# Editing a nanobody against a Poseidonibacter ostreae substrate-binding protein

The target is the PhnD/SsuA/transferrin family substrate-binding protein from Poseidonibacter ostreae.

Target sequence: MNTKIKLKIYPSYEKAIDGLINSEYDFARFGPASYILSKNKNENIKLLVMEISKNKKTFNGVFITKSDSDITNLKDLKNKSFAFGNDKSTIGRYLAQEQLLKNGITSKELSSFKYLGRHDKVALAVANGNFDAGVVKEKTFKKYKSRGIKSIHKFKNITKPWIVRQNMPIEIYNALKESMLNLKDKKVLKIFKGDGFVETSDKEYNFVRDGINLSKSF

Starting nanobody, numbered sequentially along the chain: QVQLVESGGGLVQAGDSLRLSCAASGRTQITLANGWFRQALGKEREFVAVIISPVNLTYYTDSVKGRFTISRDNAKNTVYLQMNSLKPEDTAVYYCARFVLGKDGGEEELLFRLYWGQGTQVTVSS

Folding the sequences together gives this model.
């Protein structure tokens, strides 16, 4: 029953990945997990830059419960219901499942779980009592905190990479990269909700790759 | 689909000015940036100028700074390159380009296409 709702909500991740790896599009901004999944399917895509926010290359994912819940840490989630985000989301699935596994919580330890797609849907479902706990990015937690949710655990994620298709001409790649690295205009940066762009490498995304691999055991 | 048509090229003498135009047609789409590139005979295509939406932030390759100006007329869906104090080394085919937001992305994943015009020849004699 609920599986059909999840598929209807989240068709864009696979189409976006396919769009880049099949060269239907020339460049993209992806979540870290989408980059790794894309790189696994086409090793010839290239990183361009990564976003920064508050002078950092990282930001947090947050495990949440209702404010009045007696759940205070991840080990308390045994026999509880859990709401994930999108099933291809870095925070909403892969790193969250890595965190749960590292704290002794497998899928069998939960009473139930579902992928609700969007971070705001997870926050509202937990606030409304539809699930005992869930995971969102820290910005979403802060936005919905007044609805009666609390944080029980935080973990780091890396900022979003920008990527070009295979066989992008080198002169175009270099022009794009230089333009983004030198972008300092506050109005343009506000559109991207960040503080600019910096160089990156595939190595910086290894912990996401590791989290995706570990999440397979969930 | 976006189509781009350059115009305004020609034969001029060193020191002259030209204004190139790039008219866009097709469906209205969200544009990230508009740019100009050029390709001299026997050379690879090189970046010249870009204007970034919506704030009209501009960047230029060093060899044209102070001489070339990129601008945009949103009502006409047209991008211009004003080229002043032209030199023989500015001789090239000039291409406009447009970076367009695609439909297949969502809120978190953004995809872009790069569209090119057919080019217009600029020849600067000494």
């Amino acid at each position: 029953m609920n599986t059909k709702i999840k598929l209807k909500i989240y068709p864009s991740y696979e189409k976006a990945i396919d769009g880049l790896i099949n060269s239907e599009y020339d460049f993209a901004r992806f979540g870290p997990a989408s980059y790794i999944l894309s790189k696994n399917k086409n090793e010839n895509i290239k990183l361009l830059v990564m976003e920064i926010s508050k002078n950092k290359k990282t930001f947090n994912g947050v495990f949440i419960t209702k404010s009045d819940s007696d759940i205070t840490n991840l080990k308390d989630l045994k026999n509880k219901s859990f709401a994930f985000g999108n099933d291809k989301s870095t925070i909403g699935r892969y790193l969250a499942q890595e965190q749960l596994l590292k704290n002794g919580i497998t899928s069998k330890e939960l009473s139930s779980f579902k992928y609700l797609g969007r971070h705001d849907k997870v926050a509202l479902a937990v606030a409304n009592g539809n699930f005992d706990a869930g995971v969102v990015k820290e910005k979403t937690f802060k936005k919905y905190k007044s609805r009666g949710i609390k944080s029980i655990h935080k973990f780091k994620n890396i900022t979003k990479p920008w990527i070009v298709r295979q066989n992008m001409p080198i002169e175009i790649y270099n022009a794009l990269k230089e333009s983004m690295l030198n972008l300092k205009d506050k109005k343009v940066l506000k559109i991207f909700k960040g503080d600019g762009f910096v160089e990156t490498s595939d190595k910086e995304y290894n912990f996401v790759r590791d989290g995706i691999n570990l999440s397979k055991s969930f | 689909q976006v189509q781009l048509v350059e115009s305004g090229g020609g034969l001029v003498q060193a020191g002259d000015s030209l204004r190139l135009s790039c008219a866009a047609s097709g469906r209205t789409q969200i544009t990230l940036a508009n740019g100009w590139f050029r390709q001299a005979l026997g050379k690879e295509r090189e970046f010249v100028a870009v204007i970034i939406s919506p704030v009209n932030l501009t960047y230029y390759t060093d060899s044209v700074k102070g001489r070339f100006t990129i601008s945009r007329d949103n009502a006409k869906n047209t991008v211009y390159l004003q080229m002043n104090s032209l030199k023989p080394e500015d001789t090239a085919v000039y291409y406009c380009a447009r970076f367009v937001l695609g439909k297949d992305g969502g809120e978190e994943e953004l995809l872009f296409r790069l569209y090119w015009g057919q080019g217009t020849q600029v020849t600067v004699s000494s």

All structures and binding outcomes here are computational predictions, and none has been measured.

## Round 1: F99->V and L110->P

Does this variant gain or lose affinity relative to the starting design?

Result: It is predicted to lose a great deal, so the start remains the working design.

Before the edits, CDR3 residue F99 rests against target F27 and L176, and binder L110 forms a backbone hydrogen bond with target R29. Proline has no amide hydrogen and could disrupt that pairing. The variant cannot be placed reliably on the target, however, so neither edit can be singled out.

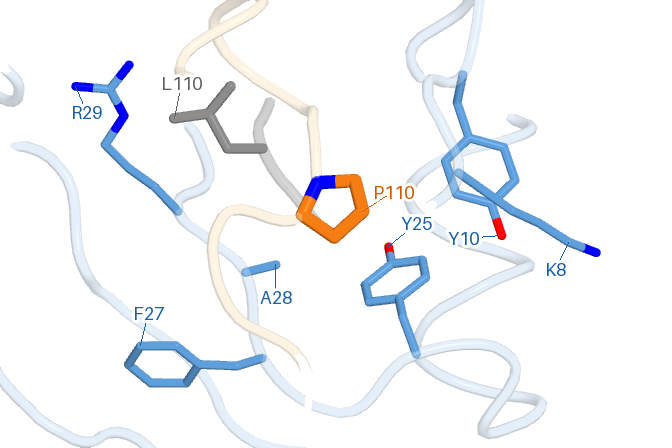
L110->P near target F27, A28 and R29, with the old side chain gray, the new one orange and target residues blue. Only one of the repeated predictions is pictured each time, with dashes for its possible hydrogen bonds; the text goes by what most predictions agree on, which may be fewer bonds.

## Round 2: E108->Y and F112->S

Is this variant worth synthesizing for tighter binding?

Result: No, it is predicted to bind worse.

In CDR3, Y108 gives up glutamate's contacts with target R29 and K160 and meets target I9 instead. Binder S112 keeps the backbone bonds to target D26 and F27 but loses target W162, as might be expected of a small polar side chain. The binder also docks differently, which obscures each edit's share.

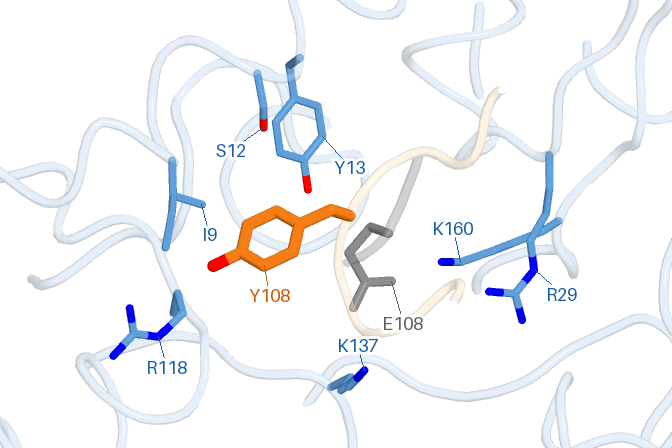
E108->Y with target I9, R29, K137 and K160.

## Round 3: D104->I and L111->F

Do these edits help or harm binding?

Result: They harm predicted binding.

Binder I104 cannot make aspartate's hydrogen bond to target Y25. Binder L111 nestles among target A16, Y25 and F30, whereas F111 touches Y25 and A28. The binder shifts and its E109 loses target A16, suggesting that the larger ring may fit this hydrophobic patch poorly.

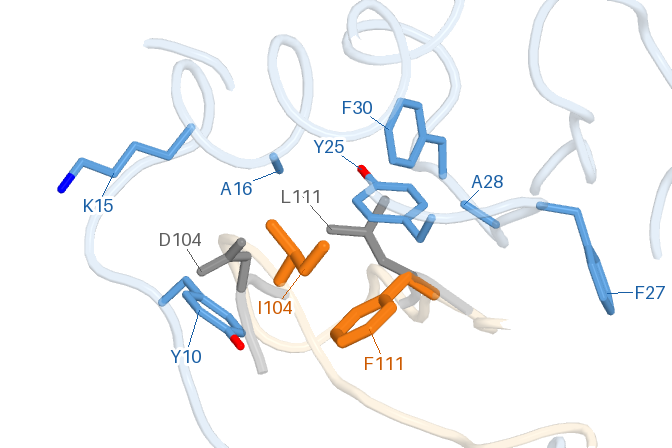
L111->F and D104->I with target A16, Y25, A28 and F30.

## Round 4: F99->L and D104->T

Does affinity rise or fall with this pair?

Result: Predicted affinity rises, and both edits enter the working design.

Binder L99 keeps target F27 but lets go of L176. Neutral T104 sacrifices the hydrogen bond to target Y25 while removing a negative charge beside target E24. Elsewhere, binder L32 reaches target F192, and framework F37 gains target E171 and I172. Less repulsion and better seating could both contribute.

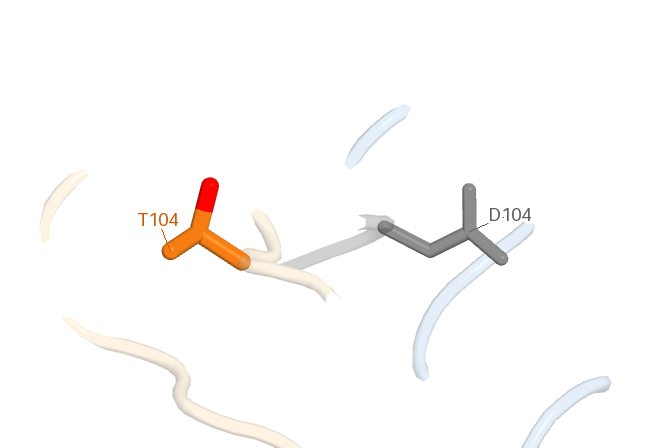
D104->T, with the old binder laid onto the new pose.

## Round 5: G106->V and F112->I

Would this variant be worth making for a tighter grip?

Result: Probably not; predicted binding looks unchanged, and the working design stays.

Binder V106 leans on target Y13, which glycine only grazes, while a few contacts elsewhere disappear. Binder I112 preserves the backbone bonds and the packing against target F27 and W162, so this site appears to accept a hydrophobic side chain without a ring.

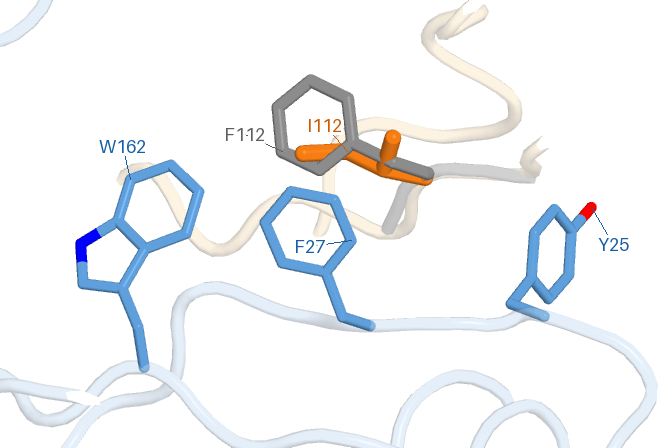
F112->I with target Y25, F27 and W162.

## Round 6: L32->F and K103->G

Is this pair a help or a hindrance?

Result: Neither, according to the prediction, so it is not kept.

In CDR1, F32 extends beyond target F192 to F27, W162, L176 and M180. In CDR3, G103 loses lysine's packing against target Y25, although neighboring binder G102 gains a backbone bond to it. The gains and losses may cancel, or both edits may matter little.

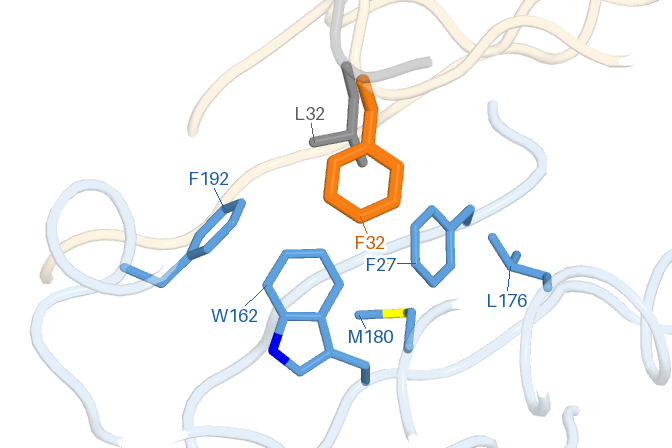
L32->F among target F27, W162, L176, M180 and F192.

## Round 7: Y59->F and G106->T

Does this variant gain or lose affinity against the working design?

Result: Neither gain nor loss is predicted, and the edits are set aside.

CDR2 residue Y59 has no stable partner in the working design, while F59 lies against target S179 and N182. Binder T106 meets target Y13, and binder E108 trades a salt bridge with target K160 for one with R29. The added contacts bring no evident advantage.

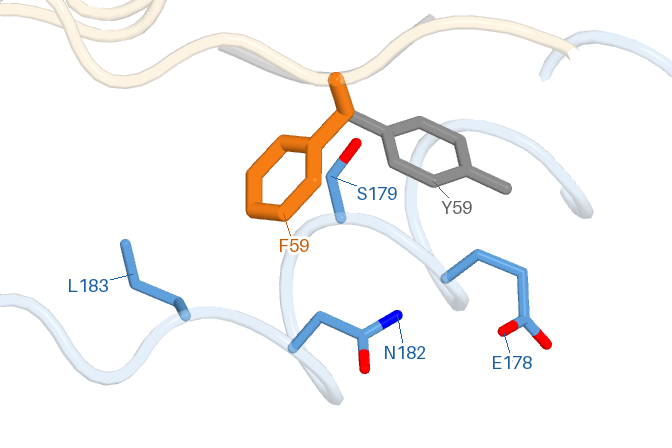
Y59->F with target E178, S179, N182 and L183.

## Round 8: I52->W and E108->D

Does this variant merit synthesis if tighter binding is the goal?

Result: Yes, likely. Predicted binding improves, and both edits join the working design.

In CDR2, I52 only brushes the target, whereas tryptophan's broad ring covers target S179, M180 and L183, plausibly filling spare hydrophobic space. The shorter D108 loses target K160 but retains the backbone bond to R29 and the salt bridge to K137. Binder E107 also gains a salt bridge to that lysine, so either edit could be contributing.

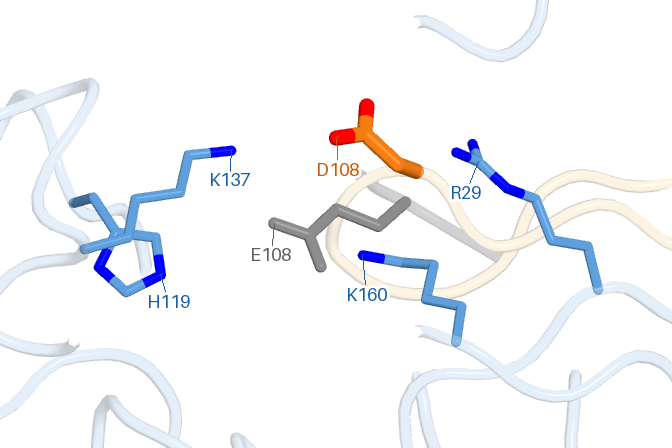
E108->D with target R29, H119, K137 and K160.

## Round 9: L110->W and L111->V

Do these neighboring edits help or harm?

Result: Neither, really. Modelled binding is about the same, and the working design stands.

Binder W110 keeps the backbone pairing with target R29 and adds W162. The smaller V111 holds target A16, Y25 and F30 but no longer reaches G19 and L20. Extra burial at one position may offset the loss at the next.

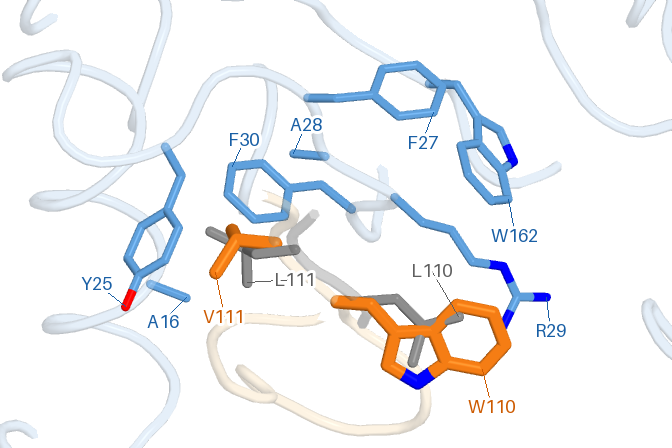
L111->V and L110->W with target A16, Y25, R29, F30 and W162.

## Round 10: G105->L and L110->W

Is affinity gained or lost with this combination?

Result: A loss is predicted, so neither edit is kept.

Binder L105 settles against target S12 and Y13, and W110 adds target W162, F192 and K193. Meanwhile, binder L32, L57 and Y59 each lose a contact. Since W110 is tolerated alongside V111 in round 9, suspicion falls on replacing G105, whose flexibility the loop may need.

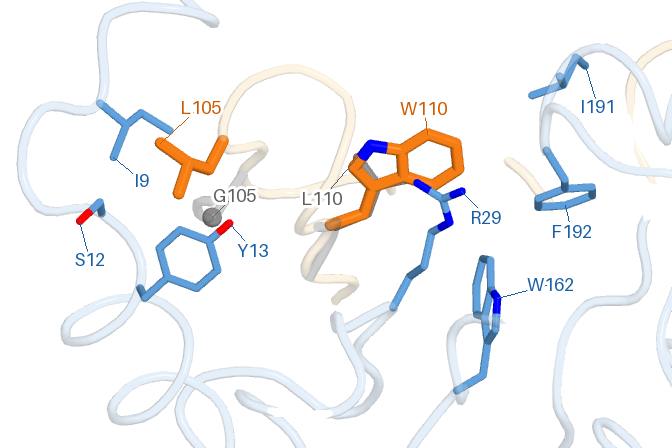
L110->W and G105->L with target S12, Y13, R29, W162 and F192.

## Round 11: L32->M and R113->T

Is this pair worth making for stronger binding?

Result: No, it is expected to bind worse.

Binder M32 touches the same target residues as leucine: F27, W162 and F192. Binder R113 offers target E24 both a salt bridge and a hydrogen bond to its backbone, and the short, neutral T113 makes neither. That loss seems the likelier cause.

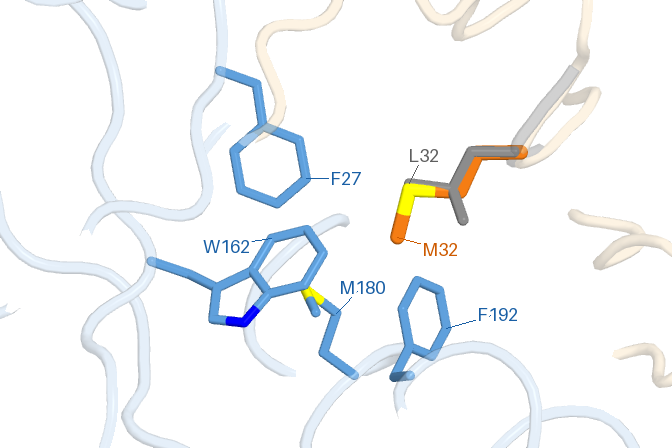
L32->M with target F27, W162, M180 and F192.

## Round 12: L32->F and E109->G

Does binding benefit or suffer from these edits?

Result: It suffers in the prediction.

Binder E109 lies against target Y13 and F30 and hydrogen-bonds to S34 and the G31 backbone. Glycine gives all of this up. Binder F32 keeps target W162 and F192 but loses F27. Because F32 is tolerated in round 6, albeit in a different background, the missing glutamate is the stronger suspect.

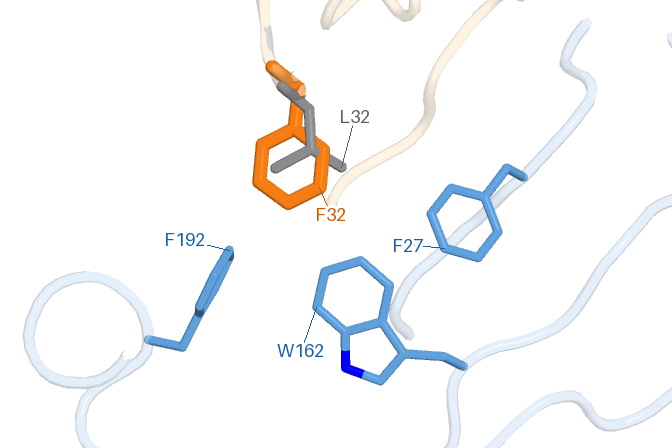
L32->F with target F27, W162 and F192.

## Round 13: K103->G and G105->L

Does this variant gain or lose affinity?

Result: It loses predicted affinity.

Binder G103 only skims target Y25, where lysine packs, and L105 contacts target Y10, S12 and Y13. Binder E107 loses its salt bridge to target K137, and binder R27 approaches the like-charged target K6. Both variants carrying L105 fare worse, which hints that bulk here disturbs the loop, though neither isolates the edit.

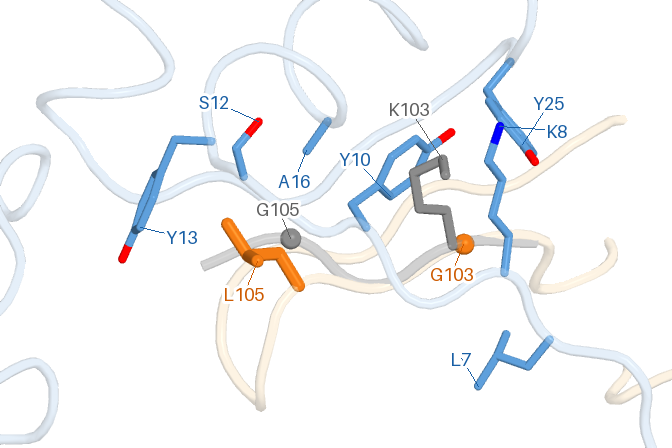
G105->L and K103->G with target Y10, S12, Y13 and Y25.

## Round 14: G105->D and L110->A

Should this variant be synthesized for tighter binding?

Result: No, its computed binding is worse.

Binder D105 finds only glancing contacts and no partner for its charge. Binder A110 retains the backbone bond to target R29 but loses the packing there, and neighboring L111 slips off target G19 and L20. Reduced packing, reduced loop flexibility or both could be responsible.

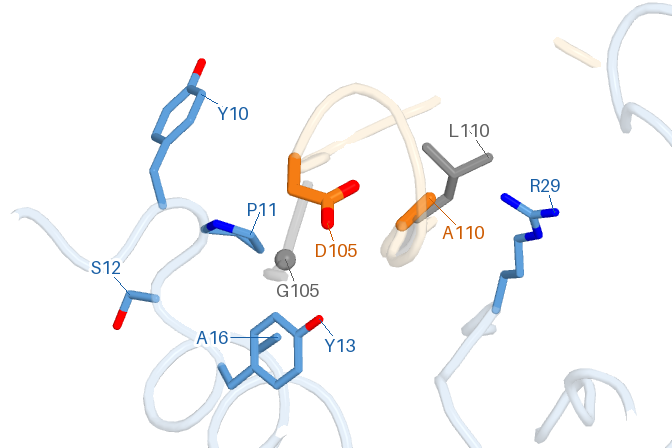
L110->A and G105->D with target Y10, P11, Y13 and R29.

## Round 15: L57->K and L99->Y

Do these edits help or harm binding?

Result: They harm it greatly in the prediction.

In CDR2, K57 forms a salt bridge with target D185 and exchanges L183 for V188. Binder Y99 adds target L176 and a hydrogen bond to S179. These local gains do not explain the large drop. Binder L32 loses target F27, and F37 loses target E171 and I172, so the wider interface may sit less well.

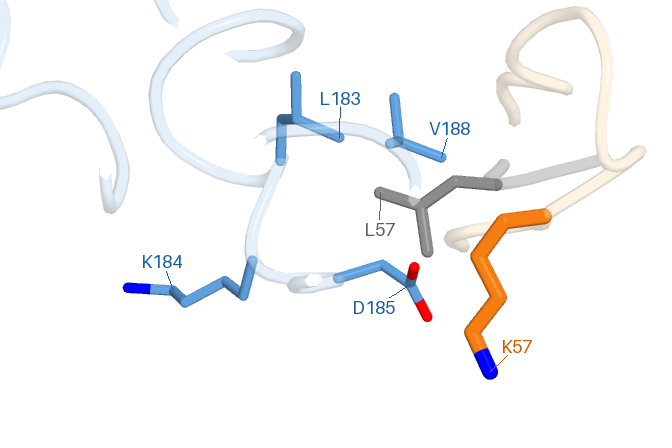
L57->K with target L183, K184, D185 and V188.

## Round 16: W52->I and V55->D

Does affinity go up or down with these CDR2 edits?

Result: Predicted affinity goes down.

Returning to I52 keeps target S179 but uncovers M180 and L183. Binder D55 abandons valine's contacts with target K187 and V188 and sits beside the negatively charged target D185. Lost hydrophobic cover and charge repulsion are both plausible costs.

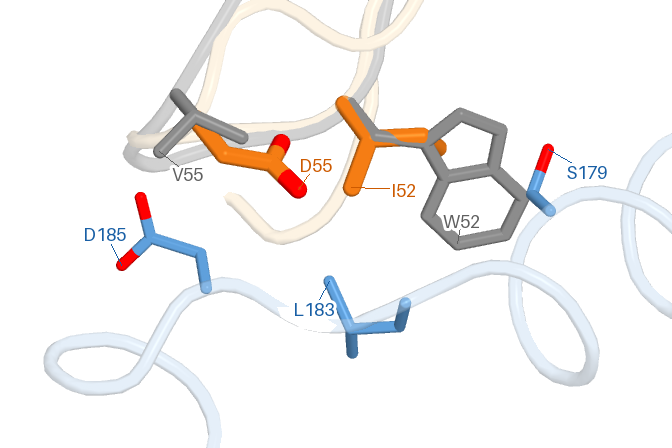
V55->D and W52->I with target S179, L183 and D185, the old binder laid onto the new pose.

## Round 17: D108->E and L110->T

Is this variant worth making to tighten binding?

Result: No, weaker binding is predicted.

Binder E108 forms salt bridges with target R29 and K193, replacing aspartate's bridge to K137 and backbone bond to R29. Binder T110 keeps its own backbone bond but, like alanine, loses the packing against target R29. Position 110 may need a larger hydrophobic side chain.

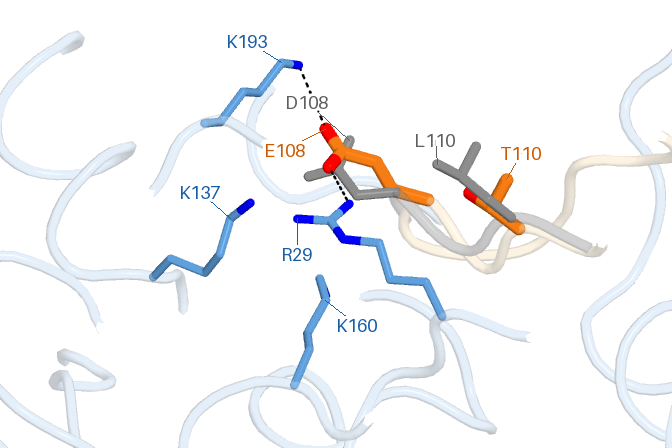
D108->E and L110->T with target R29, K137, K160 and K193.

## The final design

The best design is the one from round 8, carrying I52->W, F99->L, D104->T and E108->D. It is predicted to bind far better than the start, and its interface is modelled with confidence.

Final sequence: QVQLVESGGGLVQAGDSLRLSCAASGRTQITLANGWFRQALGKEREFVAVIWSPVNLTYYTDSVKGRFTISRDNAKNTVYLQMNSLKPEDTAVYYCARLVLGKTGGEDELLFRLYWGQGTQVTVSS

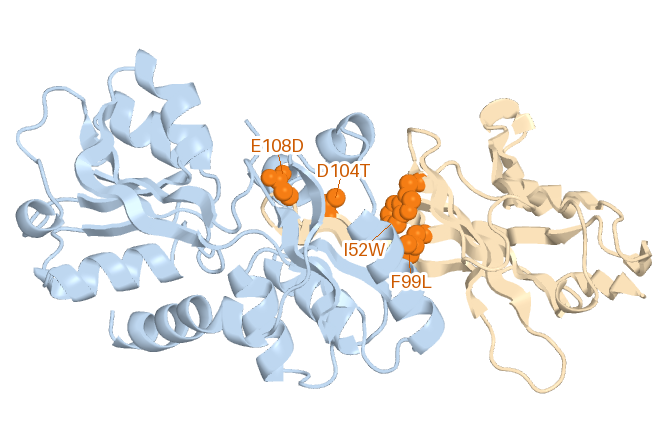
The whole final complex, with the target pale blue, the binder pale orange and side chains that differ from the start as orange spheres.

## What this target wants from a binder

The predictions favor a CDR3 whose backbone pairs with the target's D26 to R29 strand through binder positions 108, 110, 112 and 114. Sizable hydrophobic side chains suit 110 to 112. Around them, binder D108 pairs with target K137, E109 hydrogen-bonds to target G31 and S34, and R113 pairs with target E24. Neutral threonine suits 104, and glycine appears preferable at 105.

They also favor hydrophobic cover beside that strand: binder W52 over target M180 and L183, binder L32 and L99 against target F27, nonpolar residues at 55 and 57, and framework F37, F47 and W116 along the target helix bearing I172 and A175.

The predictions argue against proline or small residues at 110, serine at 112, an aromatic ring at 108 or 111, stripping the side chains from 109 or 113, an acid at 55, and K57 combined with Y99. Because the edits come in pairs, each single-position preference remains an inference.